The target, a CRM domain-containing protein from Spirochaetaceae, had this sequence: MNNTMAEELNSGARKFLSAKASLIKPVVMLGKEGATPQLIKALEEALRAHELVKLRFVDYKEDRKTIAAELARGVDARLVRIIGNVAVYYRPHEEPEKRRYTLPE

The starting binder, a nanobody (VHH), had this sequence: EVQLLESGGGEVQPGGSLRLSCAASGFTFSSYLMSWYRQAPGKQREWVSTISKVSIPFYAESVKGRFTISRDNAKNTLYLQMSSLRAEDTAVYYCAAMDTRTDLDDDREYWGQGTLVTVKP

Backbone model:
């Protein structure tokens, strides 16, 4: 069962988050070793800390769309977009008052 | 006490299949990221596959398309279905568990003792 809990992002939210993502650097790197538990833990921790996270594909570039989507589902995040070899993820804090971003309606 | 117990290893002909199991206890299985690793004689341990808490699988390139990882959270059990086995798959296979809810400085992984898979030449 494919069970992602992340709500779908409307086009306004995607544009807003994409603009915010242009101002940040990738902090998670997916290299030759692949989607190891260490990689997934690093992505989880970055999402908990920042809610909006960029992941760079240093390897697996031809598979990046599939892997990026699988990672999003695996960490219960929304895949905002892929720009070249960088995937942009968004996972808001569970408590609305602690969220770092106010998405447009 | 955390325990991970692998089973299902054995000898098999090339092209054959085996199913490995890892019975888990002593922690909240459904909250952990579960993985298989393997170590061939004289080689470093290598990552084989990982399955997320919500059952999204990831595979090393060398096993993609041949191995299927799965988990049964109700039975606290991790599985690895191996097919189209090759001589280079011969190794001791280890089950591992990691809690990804903690900060980066807590990289604790729990490990089983392993189960031997031998693919005859």
């Amino acid at each position: 069962m494919n069970n992602t809990m992340a709500e779908e992002l409307n086009s306004g939210a995607r544009k807003f988050l994409s603009a915010k993502a242009s101002l940040i650097k990738p902090v998670v790197m997916l290299g030759k070793e692949g989607a190891t538990p260490q990689l997934i833990k690093a992505l989880e921790e970055a999402l908990r800390a920042h809610e909006l996270v960029k992941l760079r594909f240093v390897d697996y570039k031809e598979d990046r769309k599939t892997i990026a989507a699988e990672l999003a589902r695996g960490v219960d995040a929304r895949l905002v977009r892929i720009i070249g070899n960088v995937a942009v993820y968004y996972r808001p804090h569970e408590e609305p008052e602690k969220r770092r971003y106010t998405l447009p309606e | 006490e955390v325990q991970l117990l692998e089973s299902g290893g054995g000898e098999v002909q090339p092209g054959g299949s085996l199913r490995l199991s890892c019975a888990a206890s002593g922690f909240t299985f459904s909250s952990y990221l579960m993985s298989w690793y393997r170590q061939a004689p004289g080689k470093q341990r290598e990552w084989v596959s990982t399955i997320s808490k919500v059952s999204i699988p990831f595979y090393a390139e060398s096993v993609k398309g041949r191995f299927t990882i799965s988990r049964d959270n109700a039975k606290n059990t991790l599985y690895l279905q191996m097919s189209s086995l090759r001589a280079e798959d011969t190794a001791v296979y280890y089950c591992a568990a990691m809690d990804t809810r903690t900060d980066l400085d807590d990289d604790r992984e729990y490990w089983g003792q392993g189960t031997l898979v031998t693919v005859k030449p």

The site lay mainly on two helical stretches of the target, Pro37 to Arg48 and Glu70 to Gly74. In the starting complex, binder Leu33, Tyr37 and Trp47 gathered around target Pro37. The binder's CDR2 loop laid Phe58 against target Ile40 and Leu71, and Ile56 against target Glu70, Arg73 and Gly74. Its CDR3 loop reached target Lys41, Glu44 and Arg48.

Residues are numbered sequentially along each chain, without an antibody numbering scheme, and all mutations were in the binder. Both the structures and the binding changes were computed rather than measured. Each variant was built on the best design so far, the current lead, and compared with it.

## Variant 1

Ile56 to Lys read as a probable loss in predicted affinity. Isoleucine had rested against target Glu70, Arg73 and Gly74, whereas the lysine variant could not be placed reliably. A positive charge beside target Arg73 may have been unfavorable, despite the nearby glutamate. The starting design remained the lead.

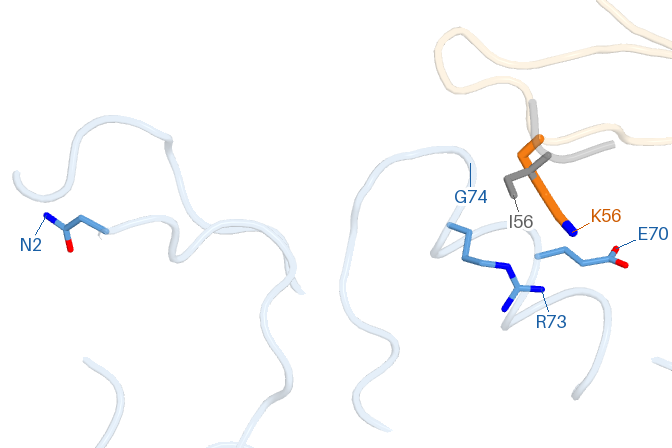
Ile56 to Lys near target Glu70, Arg73 and Gly74, with the old side chain gray, the new one orange and target residues blue. The close-ups each come from a single predicted structure, whose polar contacts are dashed; a bond that most other predictions lack is treated as absent in the text.

## Variant 2

Ile56 to Tyr with Arg101 to Ser was classed as affinity-enhancing in the prediction. Tyrosine kept isoleucine's packing and added a hydrogen bond to target Arg73, while position 101 only grazed target Arg48 before and after. Target Gly74 also gained a backbone hydrogen bond from binder Ser52 and contact with binder Phe58. A closer CDR2 fit may have helped, but neither mutation was isolated. Both were carried forward.

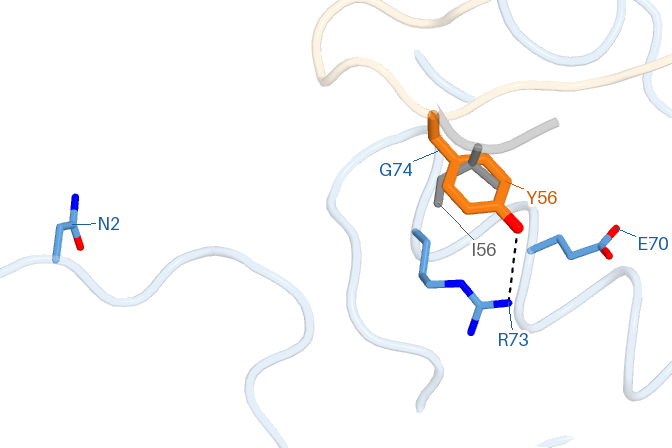
Ile56 to Tyr beside target Glu70, Arg73 and Gly74.

## Variant 3

With Lys53 to His and Ser101 to Glu, predicted binding suffered greatly. Lys53 had formed a salt bridge with target Glu44, which the shorter, mostly neutral histidine was unlikely to preserve. No dependable complex emerged to show what either new residue did, and the pair was discarded.

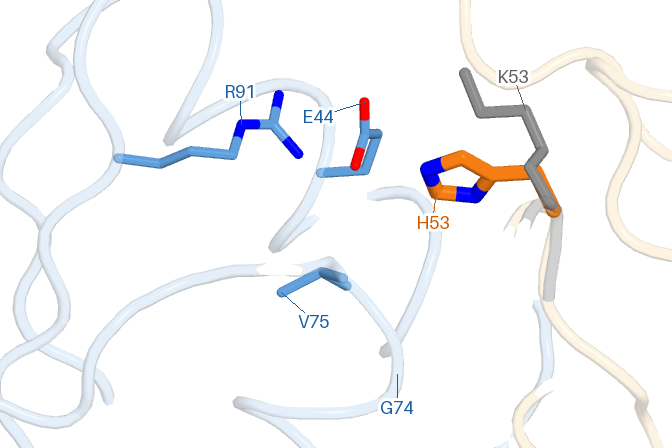
Lys53 to His with target Glu44, Gly74, Val75 and Arg91.

## Variant 4

Thr50 to Arg with Ser52 to Tyr pointed to a large loss in modelled affinity. Thr50 had touched target Pro37, and Ser52 had hydrogen-bonded to the backbone of target Gly74. Two much larger side chains may have crowded the interface, although the variant's binding geometry was uncertain. The lead was unchanged.

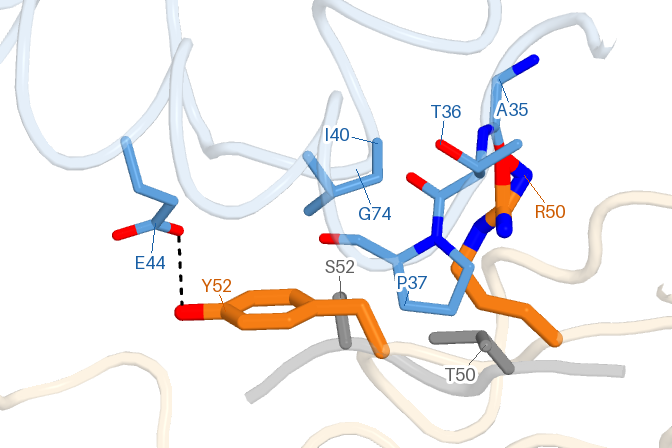
Thr50 to Arg and Ser52 to Tyr near target Pro37, Ile40 and Gly74.

## Variant 5

Phe58 to Ile with Thr102 to Glu was predicted to be strongly affinity-reducing and was dropped. The phenyl ring had spanned target Ala35, Ile40, Glu70, Leu71 and Gly74, while Thr102 had made a backbone hydrogen bond to target Arg48. Isoleucine perhaps could not cover the same surface, but no reliable structure resulted and either mutation could have contributed.

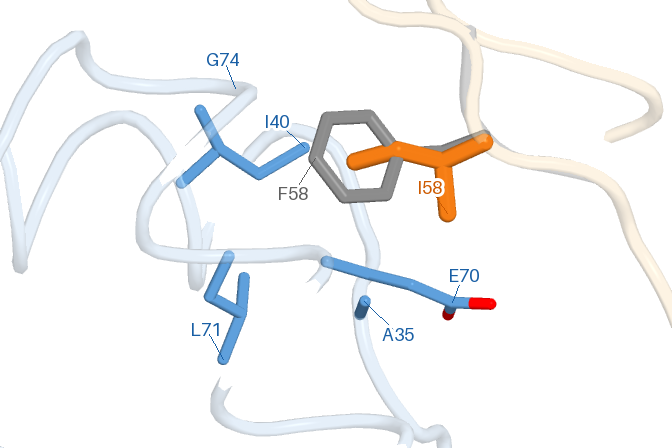
Phe58 to Ile, laid onto the earlier design's pose, among target Ala35, Ile40 and Leu71.

## Variant 6

For Ser101 to Asp, computed binding was essentially unaffected. Where serine had brushed target Arg48, aspartate formed a salt bridge and a backbone hydrogen bond. Binder Thr102 and Asp106 also gained hydrogen bonds to target Lys41. The added contacts brought no evident benefit, perhaps because polar groups must shed water to pair. Ser101 stayed.

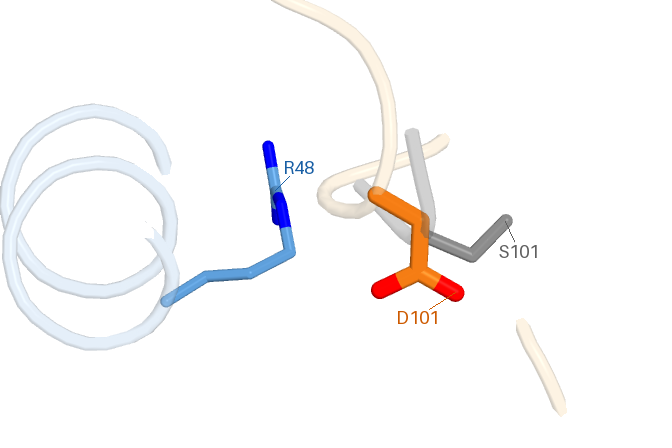
Ser101 to Asp beside target Arg48.

## Variant 7

The prediction for Thr50 to Ile with Phe58 to Glu was a steep loss in affinity. Thr50 had met target Pro37, and Phe58 had covered target Ile40 and Leu71. The variant had no trustworthy placement, plausibly because a carboxylate suited neither that hydrophobic patch nor neighboring target Glu70. Isoleucine's share was unknown, and neither mutation was kept.

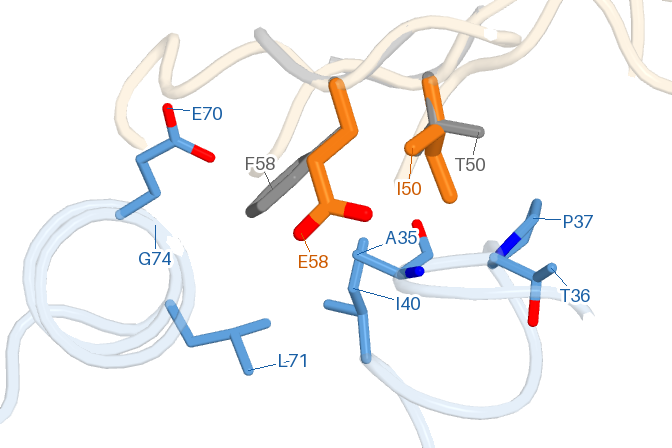
Phe58 to Glu and Thr50 to Ile, laid onto the earlier design's pose, near target Pro37, Ile40, Glu70 and Leu71.

## Variant 8

Met98 to Gln was classed as affinity-neutral in the model. Methionine had leaned on target Lys41, whereas glutamine only skimmed target Pro37, Gln38 and Lys41. That packing therefore seemed to contribute little. The current lead retained Met98.

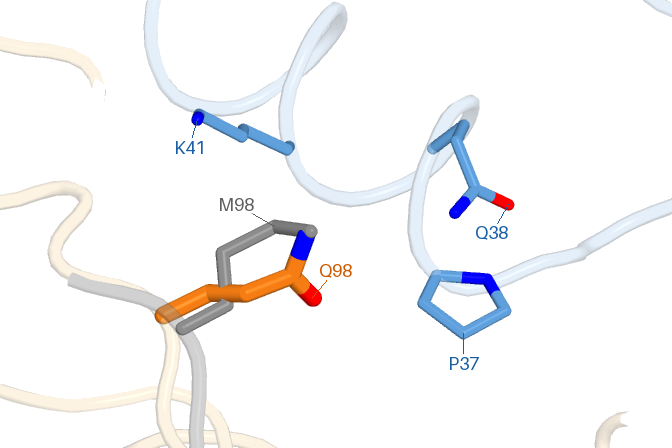
Met98 to Gln near target Pro37, Gln38 and Lys41.

## Variant 9

With Lys53 to His alone, predicted binding suffered. The salt bridge to target Glu44 gave way to glancing contacts with target Glu44 and Gly74. At target Lys41, binder Thr100 lost its packing and binder Asp106 gained a backbone hydrogen bond. Isolating this mutation from variant 3 suggested that the charge pair mattered, and Lys53 was retained.

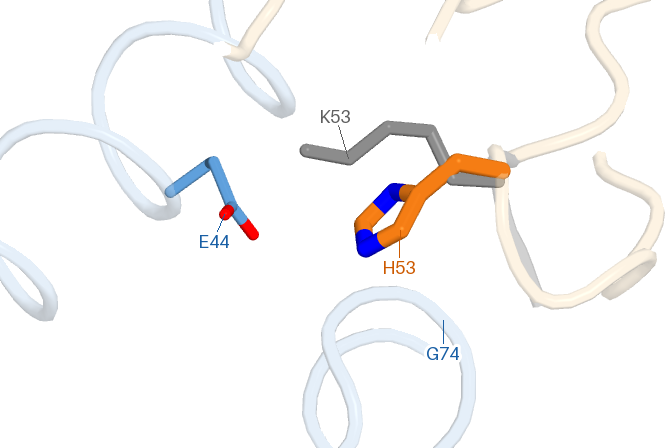
Lys53 to His near target Glu44 and Gly74.

## Variant 10

Ser52 to Thr with Tyr56 to Val read as a probable gain in computed affinity. Thr52 still lay against target Gly74, and Val56 against target Glu70, Arg73 and Gly74. Yet both positions lost their hydrogen bonds, and binder Phe58 lost its packing against target Gly74, so the contacts did not explain the gain. This double mutant became the current lead.

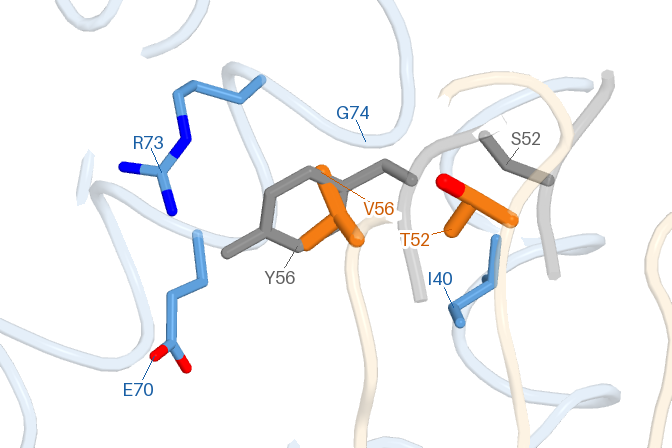
Tyr56 to Val and Ser52 to Thr with target Ile40, Glu70, Arg73 and Gly74.

## Variant 11

Asp99 to Met with Thr100 to Phe was modelled as strongly affinity-reducing. Position 99 lost its faint contact with target Lys41. Phe100 still met that lysine but lacked threonine's backbone hydrogen bond to target Arg48. That arginine gained a backbone hydrogen bond with binder Ser101 but lost its bonds to binder Thr102 and Asp103, and binder Met98 no longer packed against target Lys41. CDR3 appeared to have rearranged, and the variant was set aside.

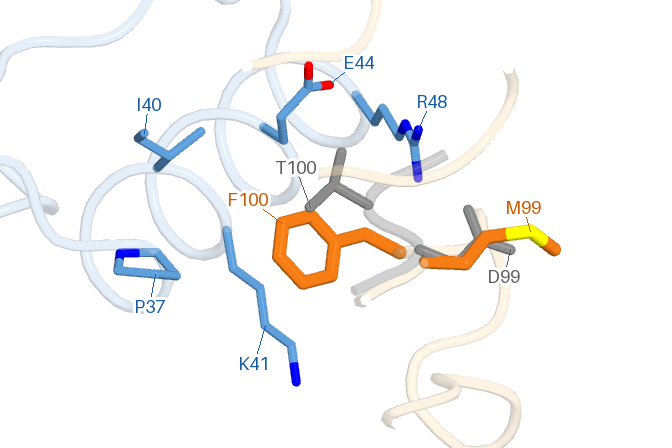
Thr100 to Phe and Asp99 to Met near target Lys41, Glu44 and Arg48.

## Variant 12

When Thr50 and Ser101 were both changed to Trp, expected binding fell sharply. Thr50 had lightly touched target Pro37 and Ile40, as Ser101 had target Arg48. Light contact need not mean room for an indole ring, though without a credible complex, crowding remained a conjecture. The lead stood.

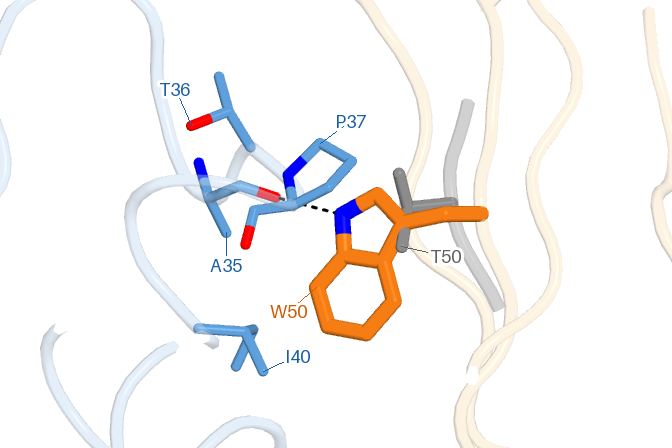
Thr50 to Trp near target Ala35, Thr36, Pro37 and Ile40.

## Variant 13

Val56 to Arg with Asp103 to Trp gave a large predicted loss in affinity and no well-defined complex. Arginine put a positive charge where valine had met target Arg73, echoing variant 1, while tryptophan removed a salt bridge to target Arg48. Either could have been responsible, and both were rejected.

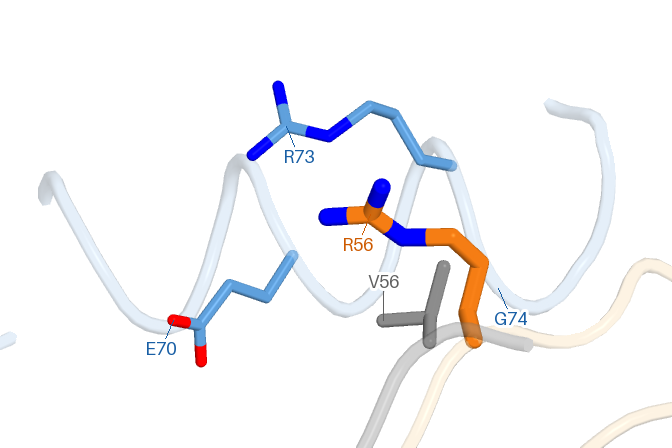
Val56 to Arg beside target Glu70, Arg73 and Gly74.

## Variant 14

Ser35 to Glu with Asp106 to Asn was computed to be strongly affinity-reducing and was not kept. Ser35 had just reached target Pro37, and Asp106 had made a backbone hydrogen bond to target Lys41. Burying a charge near the proline may have been costly, but the modelled arrangement was too uncertain to tell.

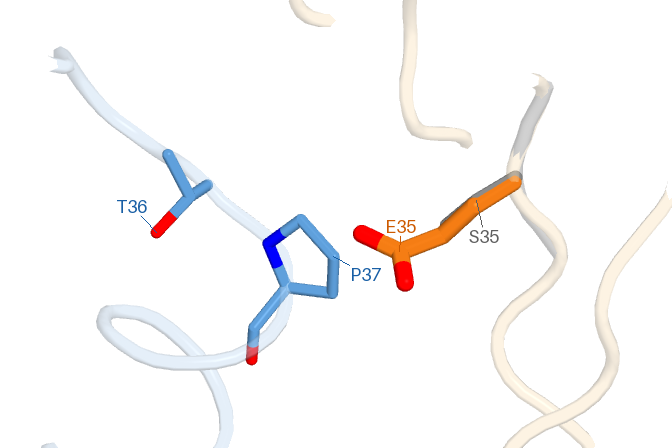
Ser35 to Glu, laid onto the earlier design's pose, near target Thr36 and Pro37.

## Variant 15

With Val54 to Thr, predicted binding improved greatly. Valine had simply rested on target Gly74, whereas threonine hydrogen-bonded to the backbone of target Arg73 and Gly74. Swapping a methyl for a hydroxyl probably satisfied exposed backbone groups near the helix end without adding bulk. The gain came despite binder Asp103 approaching the like-charged target Glu45, and Thr54 joined the current lead.

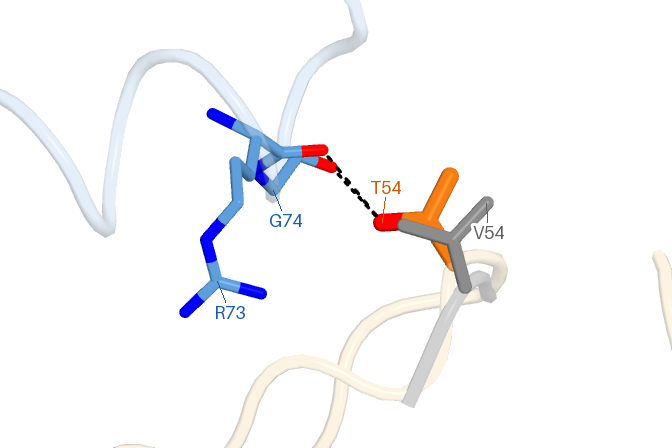
Val54 to Thr beside target Arg73 and Gly74.

## Variant 16

Phe58 to Val with Ser101 to Glu read as a large loss in modelled affinity. Phe58 had contacted target Ala35, Ile40, Glu70 and Leu71, while Ser101 had scarcely met target Arg48. Losing the ring was a plausible cause, but the variant could not be positioned reliably, and Glu101 was never tested alone. The lead was retained.

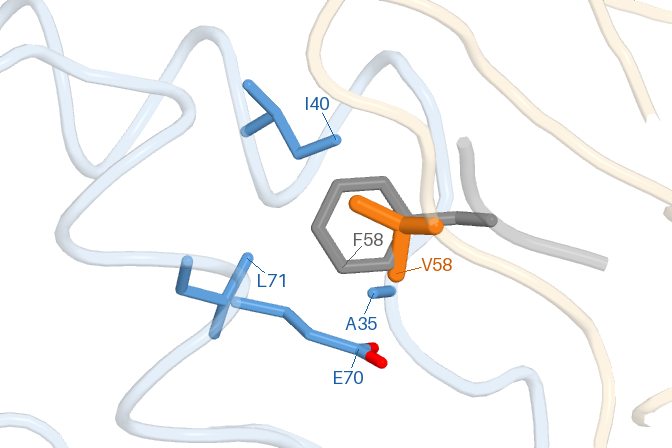
Phe58 to Val among target Ala35, Ile40, Glu70 and Leu71.

## Variant 17

Leu33 to Met with Phe58 to Leu was classed as strongly affinity-reducing in the prediction and was discarded. Leu33 had covered target Pro37 and Ile40, adjoining the patch under Phe58. Both replacements were nonpolar, yet no convincing complex formed in the model, suggesting that shape mattered as well as hydrophobicity.

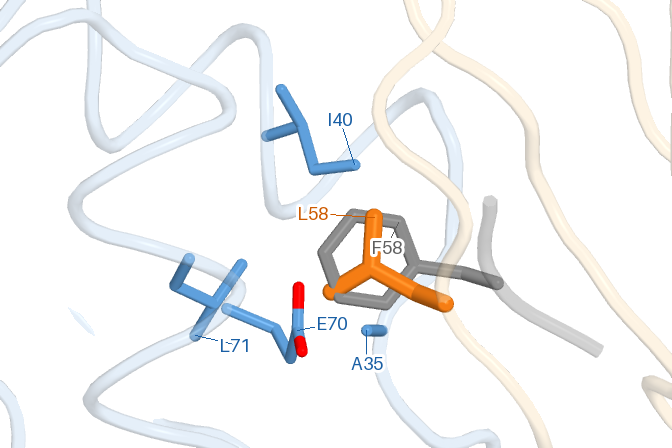
Phe58 to Leu among target Ala35, Ile40, Glu70 and Leu71.

## The final design

The best design was variant 15, predicted to bind far better than the start. It carried Ser52 to Thr, Val54 to Thr, Ile56 to Val and Arg101 to Ser.

Its sequence was: EVQLLESGGGEVQPGGSLRLSCAASGFTFSSYLMSWYRQAPGKQREWVSTITKTSVPFYAESVKGRFTISRDNAKNTLYLQMSSLRAEDTAVYYCAAMDTSTDLDDDREYWGQGTLVTVKP

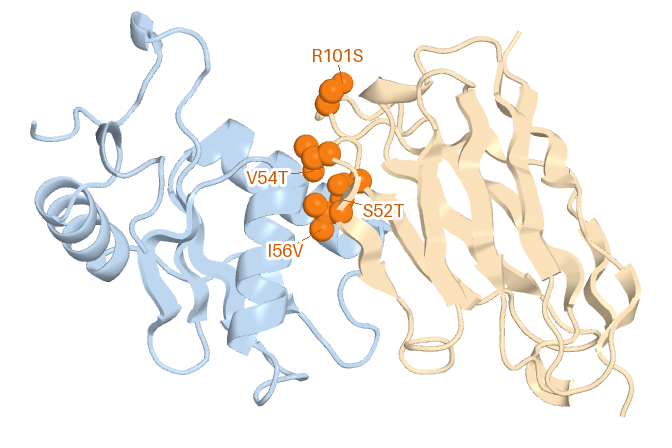
The final complex, with the target pale blue, the binder pale orange and side chains that differ from the start as orange spheres.

The predictions favored a hydrophobic center, with binder Leu33 and Trp47 around target Pro37, and Phe58 across target Ile40 and Leu71. Every replacement of Phe58 fared far worse, although each came with a second mutation. Around this center, they favored binder Thr54 for hydrogen bonds to the backbone of target Arg73 and Gly74, Lys53 opposite target Glu44, a small residue at position 52 and an uncharged packing side chain at 56. In CDR3, they favored keeping the backbone hydrogen bonds to target Lys41 and Arg48 and the salt bridge from binder Asp103, while an extra salt bridge from position 101 offered no clear benefit.

The predictions argued against histidine at binder position 53 and a positive charge at 56. On the weaker evidence of paired mutations, they also discouraged losing the ring at 58, adding bulk at 50, 52, 100 or 103, and placing a charge near target Pro37.